A phenylalanine in a loop between two helices marks this site on the target, an aspartyl-phosphate phosphatase Spo0E domain protein from Aneurinibacillus. The binder is a nanobody. All structures and binding effects here are computed predictions, not measurements.

Target sequence: MNREECNHMSLAVEIEQKRSIMVEVAKQKNFNLSHPDVLRASQELDRLIEKQMKQIRKRNEQTESR

Starting nanobody: QVQLVESGGGLAQAGGSLRLSCAASGRSFNIGIAAWFRQPPGKEREFVAAGVWSDGSTYYADSVKGRFTISRDNAKNTVYLQMNSLKPEDTAVYYCAALVTDYDEYYRTTGYWGQGTQVTVSS

Modelled complex:
């Protein structure tokens, strides 16, 4: 696994960890999915997803045409 | 956009049963958490049941334990609430809430609420 694939795997792991935190926050807020803390966790996850999408675009731009 | 649509409400007799469905309309998504809430006439919305897909755990309000069962059909992206041994006190508008991961929106995860379905239990 090259360095770029290792970085992608690490970000993917971080995303799933943050998704798990969002689930735990939802549990703590009695599944009120509109609670500010649940919304905040969703926004943190969104930032990581945006970062992942930028890495995917960067990798695709490095791929030669077939 | 994802939309949650409840169905299966209606009139039931005390001691009877109903099954509510909460279907997520749209393409390519996954429900990670689903919950049911209800609002009895003249009262605040209250928690009924929840399911967490990642670990399979379920949660129930004390007033419905042993009578209601939350379940999911992954193939249909549908959540169910099986309501048995219904009582007049179960009369309420039932709302579905779900934490949905949308594969077409970069795996974004957002909470959604349905519009509600009326359940009326007569003596």
């Amino acid at each position: 696994m090259n360095r770029e694939e290792c970085n992608h795997m690490s970000l993917a792991v971080e995303i799933e960890q943050k998704r798990s935190i969002m689930v735990e926050v939802a549990k703590q807020k009695n599944f009120n999915l509109s609670h500010p803390d649940v919304l905040r966790a969703s926004q943190e996850l969104d930032r990581l997803i945006e970062k992942q999408m930028k890495q995917i675009r960067k990798r695709n731009e490095q791929t030669e045409s077939r | 956009q994802v939309q949650l649509v409840e169905s299966g409400g209606g009139l039931a007799q005390a001691g009877g049963s109903l099954r509510l469905s909460c279907a997520a309309s749209g393409r390519s998504f996954n429900i990670g958490i689903a919950a049911w809430f209800r609002q009895p006439p003249g009262k605040e919305r209250e928690f009924v049941a929840a399911g967490v897909w990642s670990d399979g755990s379920t949660y129930y309000a004390d007033s419905v334990k042993g009578r209601f069962t939350i379940s999911r059909d992954n193939a249909k992206n549908t959540v169910y609430l099986q309501m048995n041994s219904l009582k007049p006190e179960d009369t309420a508008v039932y709302y579905c809430a779900a934490l949905v991961t949308d594969y077409d929106e970069y795996y974004r995860t957002t909470g959604y609420w349905g519009q509600g379905t009326q359940v009326t239990v007569s003596s």

Numbering runs sequentially along each chain rather than following an antibody scheme. At the start, the binder's Ile33, Phe37, Phe47, Ala50, Val52 and Tyr59 surround that phenylalanine, target Phe31. The binder's third variable loop, CDR3, reaches target Met22, Ser42, Asp46 and Met53 on the helices. Every swap is made in the binder, on the running best.

## Mutant 1

What does asparagine in place of Thr110 do? Predicted stability is about the same, and the starting design stays. This CDR3 position grazes target Ser42 before and target Leu39 after.

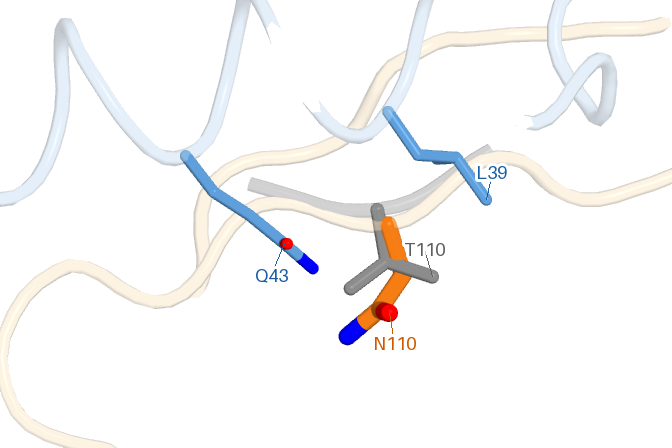
Asparagine (orange) in place of Thr110 (gray) near target Leu39 and Gln43 (blue), with the old binder overlaid on the new pose. Each close-up shows one of several predicted models, with close polar atoms joined by dashes; the text follows the consensus of the predictions, so the two can differ.

## Mutant 2

What about leucine in place of Thr110 with phenylalanine in place of Gly111? The pair is predicted to destabilize the complex and is dropped. The original residues only brush target Ser42 and Leu33. The mutant cannot be placed reliably, so crowding is only a guess.

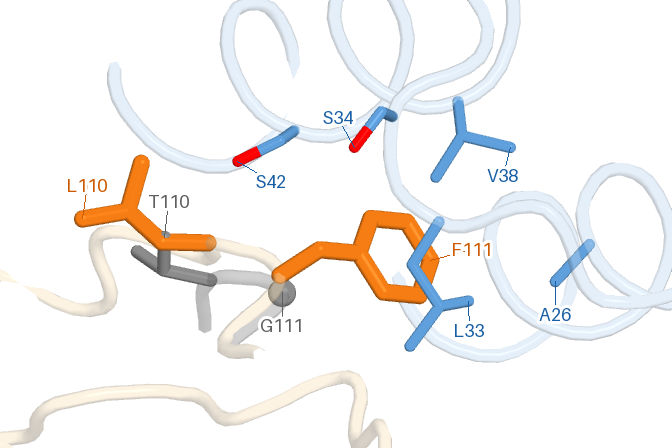
Leu110 and Phe111 overlaid on the earlier pose, with target Ala26, Leu33, Ser34, Val38 and Ser42.

## Mutant 3

How does proline in place of Tyr107 fare? It is predicted to stabilize the complex and becomes the running best. The tyrosine skims target Arg19 and Ile49, whereas proline rests against Asp46, Ile49 and Met53. Its compact ring probably fits this helix face better and may stiffen CDR3.

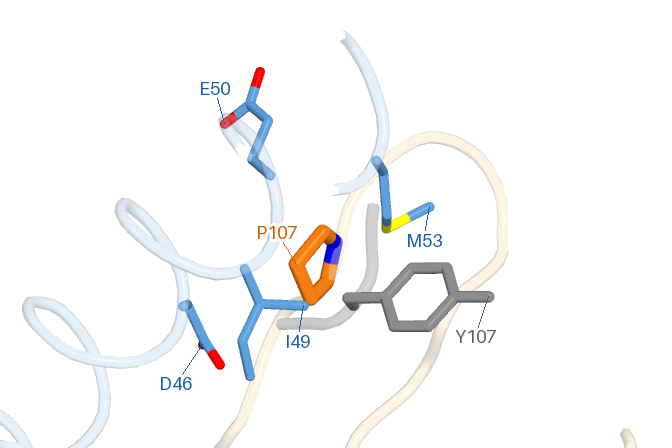
Proline in place of Tyr107 beside target Asp46, Ile49, Glu50 and Met53, with the old binder overlaid on the new pose.

## Mutant 4

What follows from valine in place of Ala34 and histidine in place of Tyr59? They are predicted to destabilize the complex and are discarded. Position 34, in CDR1, loses a faint contact with target Leu33. Histidine, in CDR2, still meets target Lys27 and Phe31, so the contacts explain little.

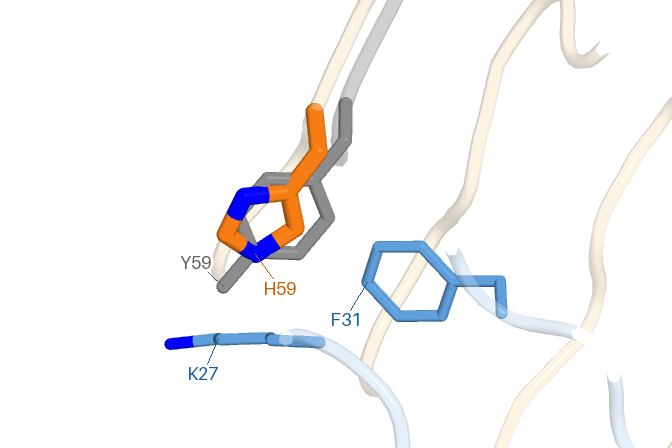
Histidine in place of Tyr59, with target Lys27 and Phe31.

## Mutant 5

What happens with arginine in place of Ile33? It is predicted to destabilize the complex greatly and is rejected. Isoleucine lies against target Val23, Phe31 and Leu33. The mutant's placement is uncertain, but a charge plausibly suits this oily patch poorly.

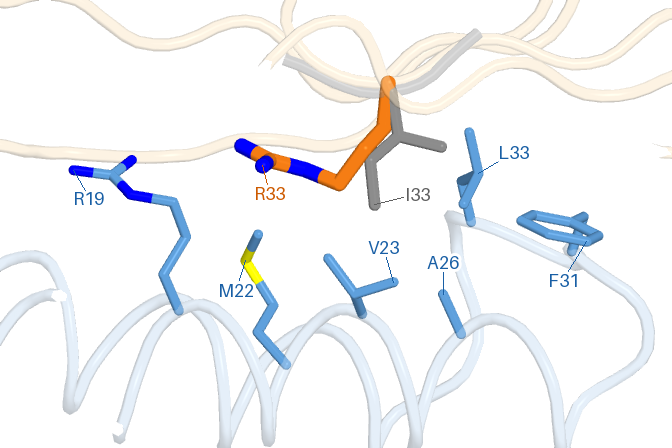
Arg33 overlaid on the earlier pose, with target Arg19, Met22, Val23, Ala26, Phe31 and Leu33.

## Mutant 6

And valine in place of Ala50? Strong destabilization is predicted, so alanine stays. Its methyl group touches target Phe31 from CDR2. Valine yields no dependable pose, perhaps because its branches crowd the ring.

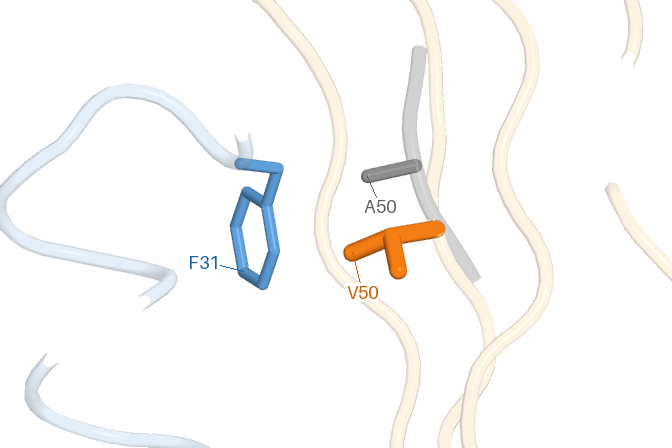
Valine in place of Ala50, with target Phe31.

## Mutant 7

How do glycine in place of Val52 and isoleucine in place of Leu99 compare? They are predicted to destabilize the complex severely, and neither is kept. Glycine gives up valine's contacts with target Val23 and Phe31. Isoleucine, in CDR3, holds target Met22 and Leu33 but loses Val38. Either loss of nonpolar contact could matter.

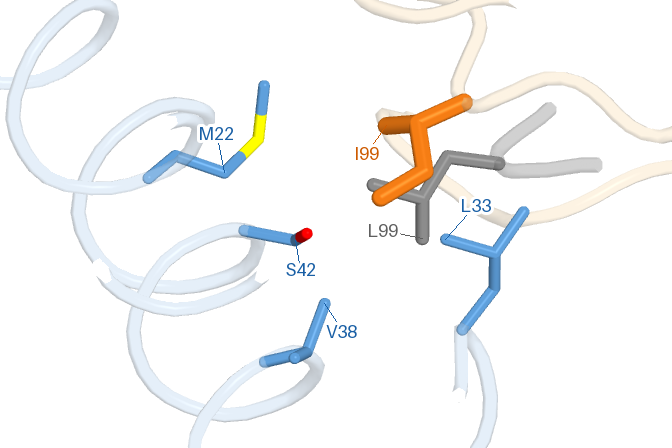
Isoleucine in place of Leu99, with target Met22, Leu33, Val38 and Ser42.

## Mutant 8

What of valine in place of Leu99 with glutamate in place of Thr109? This pair is predicted to destabilize the complex greatly and is dropped. No reliable pose emerges. Valine may fall short of leucine's nonpolar partners, while glutamate puts a negative charge where threonine hydrogen-bonds to the negative target Asp46.

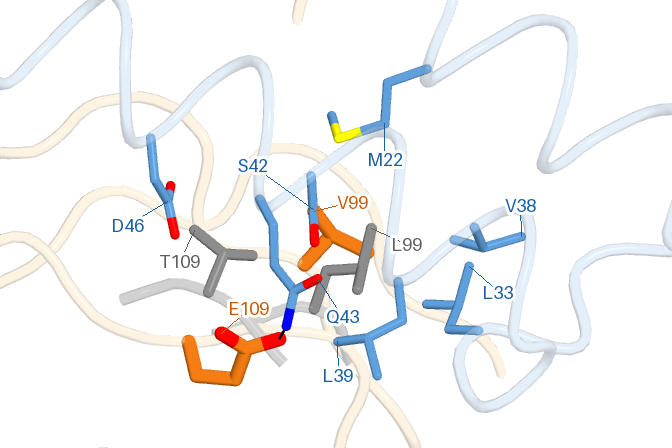
The swaps to Val99 and Glu109, with target Met22, Leu33, Val38, Leu39, Ser42, Gln43 and Asp46.

## Mutant 9

What comes of glycine in place of Tyr106, serine in place of Thr109 and alanine in place of Gly111? Together they are predicted to stabilize the complex, giving a new running best. Serine preserves the hydrogen bonds to target Asp46, and alanine settles against target Leu33 and Ser34, where glycine hardly made contact. Position 106 lets go of target Glu50. The added methyl may fill a gap, but no single swap can be credited.

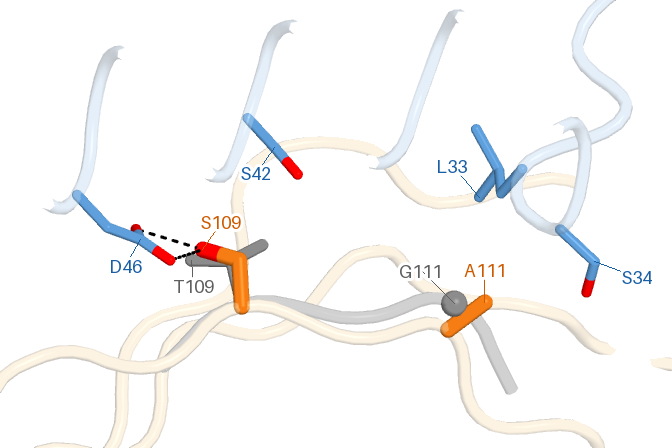
The swaps to Ser109 and Ala111, with target Leu33, Ser34, Ser42 and Asp46.

## Mutant 10

What does phenylalanine in place of both Ile33 and Leu99 do? It is predicted to destabilize the complex sharply, so both originals stay. They share target Met22 and Leu33, where two rings may be too bulky, though there is no trustworthy pose to check.

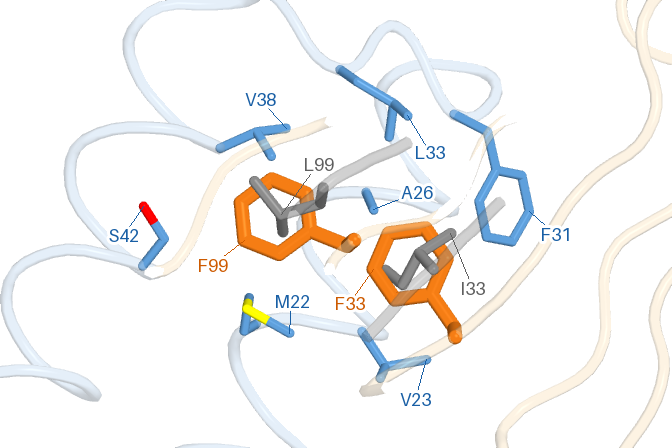
The swaps to Phe33 and Phe99, with target Met22, Val23, Ala26, Phe31, Leu33, Val38 and Ser42.

## Mutant 11

How about glycine in place of Ala50 and lysine in place of Arg108? A large predicted destabilization rules them out. Glycine scarcely reaches target Phe31, while lysine, like arginine, only grazes target Asp46. The missing methyl is the likelier cause, though it is not tested alone.

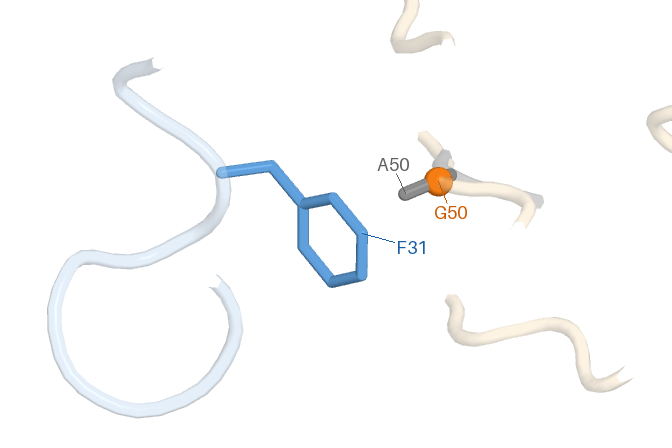
Glycine in place of Ala50, with target Phe31.

## Mutant 12

What is the effect of tryptophan in place of Val52? It is predicted to destabilize the complex heavily and is set aside. Valine sits against target Val23. The mutant has no convincing pose, possibly because the double ring lacks room.

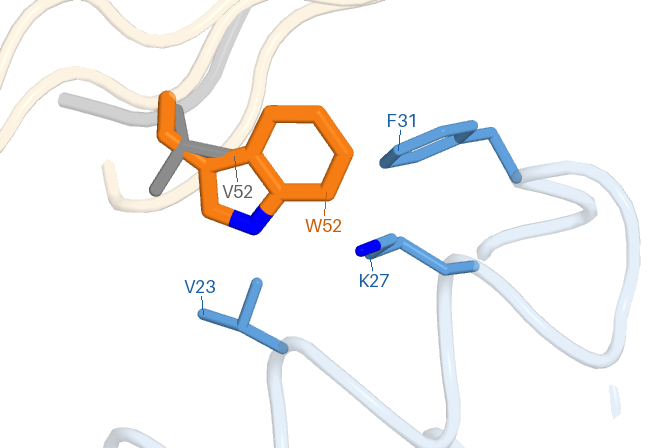
Trp52 overlaid on the earlier pose, with target Val23, Lys27 and Phe31.

## Mutant 13

What about methionine in place of Tyr59, valine in place of Ala98 and isoleucine in place of Ser109? The trio is predicted to destabilize the complex greatly and is discarded. Positions 59 and 98 keep their partners. Isoleucine touches target Met22, Ser42, Leu45 and Asp46, but lacks serine's side-chain hydrogen bond to Asp46, a loss that may outweigh the added packing.

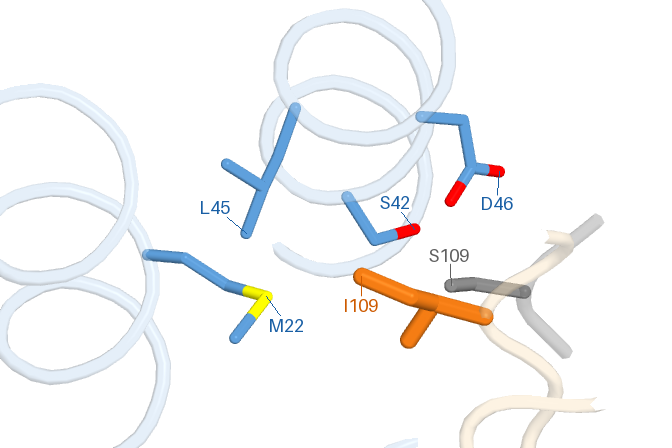
Isoleucine in place of Ser109, with target Met22, Ser42, Leu45 and Asp46.

## Mutant 14

How do isoleucine in place of Val52 and aspartate in place of Glu105 fare? Predicted stability hardly moves, and the running best stands. Isoleucine keeps target Val23 and adds Phe31. Neither acid at position 105 makes a lasting contact.

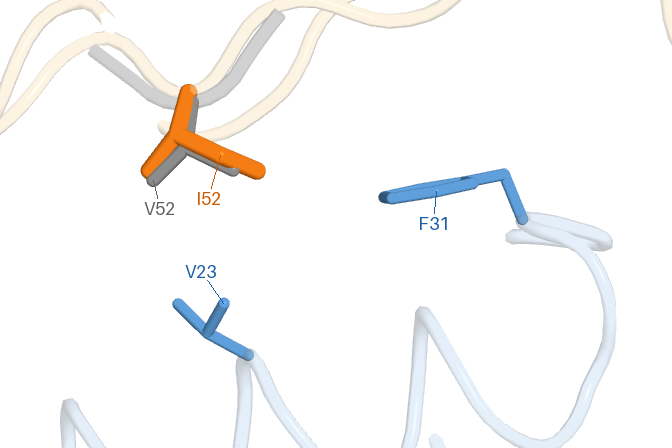
Isoleucine in place of Val52, with target Val23 and Phe31.

## Mutant 15

What happens with asparagine in place of Leu99? It is predicted to destabilize the complex severely, so leucine remains against target Met22, Leu33 and Ser42. The mutant's pose is unresolved, but asparagine is polar and similar in size, suggesting that nonpolar character matters here.

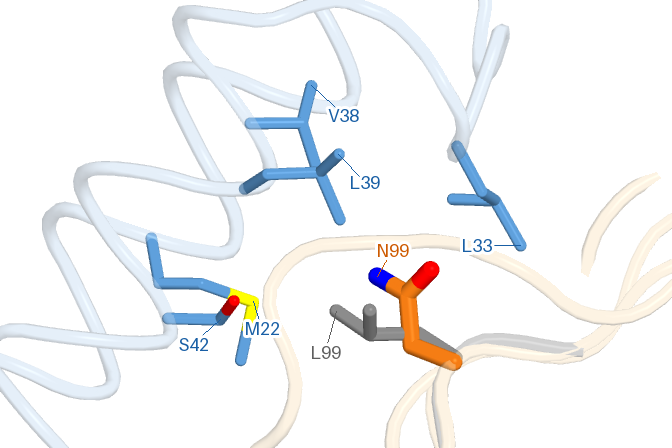
Asn99 overlaid on the earlier pose, with target Met22, Leu33, Val38, Leu39 and Ser42.

## Mutant 16

And histidine in place of Tyr59 with glutamate in place of Arg108? They are predicted to destabilize the complex strongly and are dropped. Histidine retains target Lys27 and Phe31, while position 108 shifts from brushing target Asp46 to touching Gln43. Binder Leu99 loses target Met22 and Ser42. Repulsion from Asp46 may be displacing CDR3.

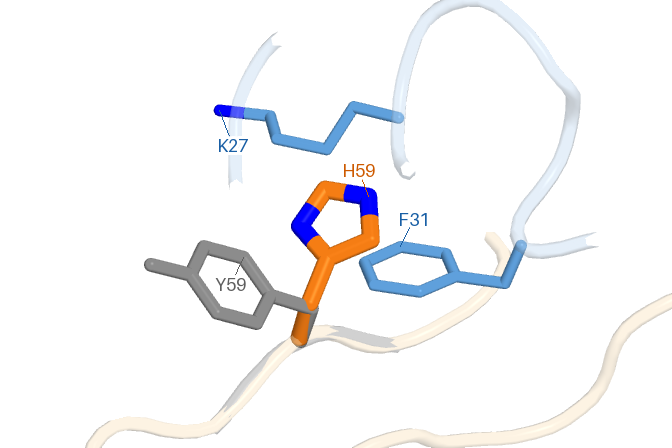
Histidine in place of Tyr59 beside target Lys27 and Phe31, with the old binder overlaid on the new pose.

## Mutant 17

What do leucine in place of Gly32 and arginine in place of Thr101 do? They are predicted to stabilize the complex, and both enter the running best. Leucine reaches target Met22 from CDR1, where glycine had no steady partner. Threonine only skimmed target Asp46, but arginine forms a salt bridge with it and lies along target Leu45 and Ile49. Together these gains apparently outweigh the nearby positive charge of target Arg19.

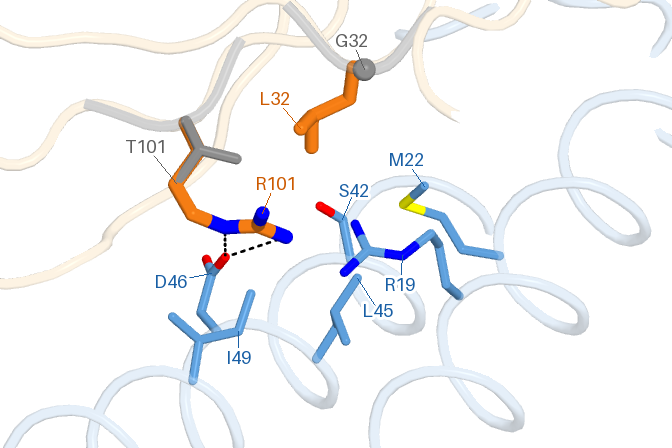
The swaps to Leu32 and Arg101, with target Arg19, Met22, Ser42, Leu45, Asp46 and Ile49.

## Mutant 18

How does isoleucine in place of Pro107 compare? The complex is predicted to be about as stable, and proline stays. Both cover target Ile49, Glu50 and Met53, and isoleucine's added contact with Asp46 brings no clear benefit.

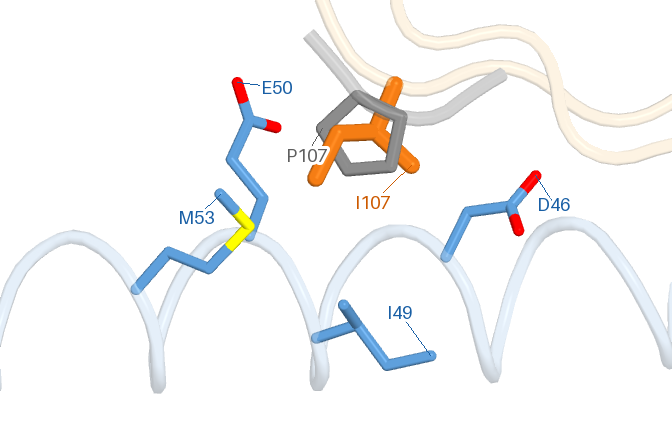
Isoleucine in place of Pro107, with target Asp46, Ile49, Glu50 and Met53.

## Mutant 19

What follows from valine in place of Leu32 and serine in place of Arg101? They are predicted to destabilize the complex greatly and are rejected. Valine still touches target Met22. Serine hydrogen-bonds to target Asp46 but forfeits the salt bridge and the contacts with Leu45 and Ile49, probably the larger cost.

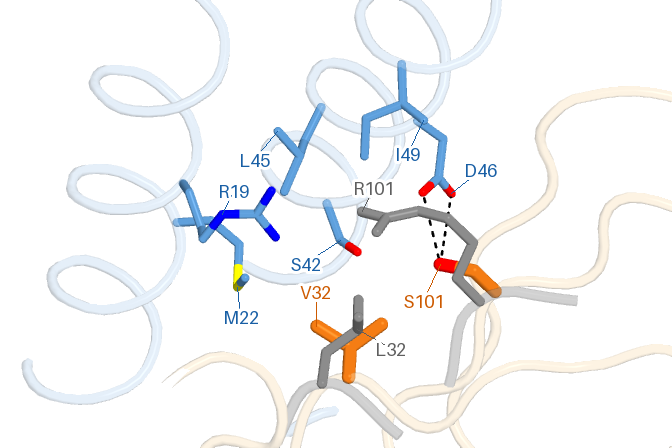
The swaps to Val32 and Ser101, with target Arg19, Met22, Ser42, Leu45, Asp46 and Ile49.

## What the target wants

The overall best is mutant 17, predicted to form a far more stable complex than the starting design. It carries Leu32, Arg101, Gly106, Pro107, Ser109 and Ala111, and its interface is modelled with confidence.

Final nanobody: QVQLVESGGGLAQAGGSLRLSCAASGRSFNILIAAWFRQPPGKEREFVAAGVWSDGSTYYADSVKGRFTISRDNAKNTVYLQMNSLKPEDTAVYYCAALVRDYDEGPRSTAYWGQGTQVTVSS

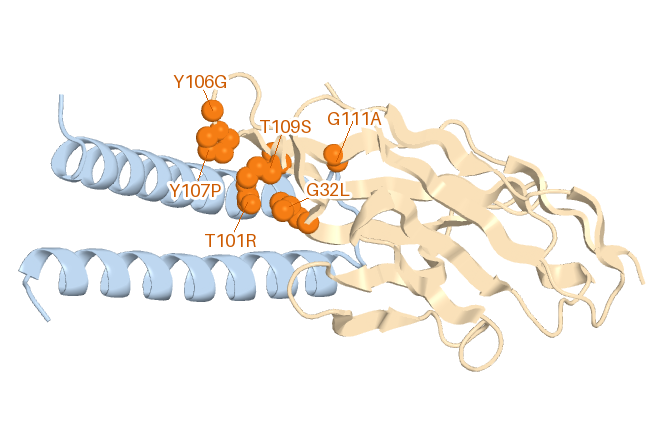
The final complex, with the target pale blue, the binder pale orange and the changed side chains as orange spheres.

Around target Phe31 and its neighbors Met22, Val23 and Leu33, the predictions favor closely fitted, largely nonpolar binder side chains. These are isoleucine at 33, alanine at 50, valine or isoleucine at 52, tyrosine at 59 and leucine at 99, alongside framework Phe37 and Phe47. Binder Leu32 and Ala111 extend this surface, though each arrives with other swaps.

At target Asp46, the predictions favor a small hydroxyl side chain at binder position 109 and arginine at 101. Over target Ile49 and Met53, they favor proline or isoleucine at 107. They argue against charge, polarity or aromatic bulk at binder positions 33 and 99, resizing Ala50, very large or very small residues at 52, and acidic side chains near target Asp46.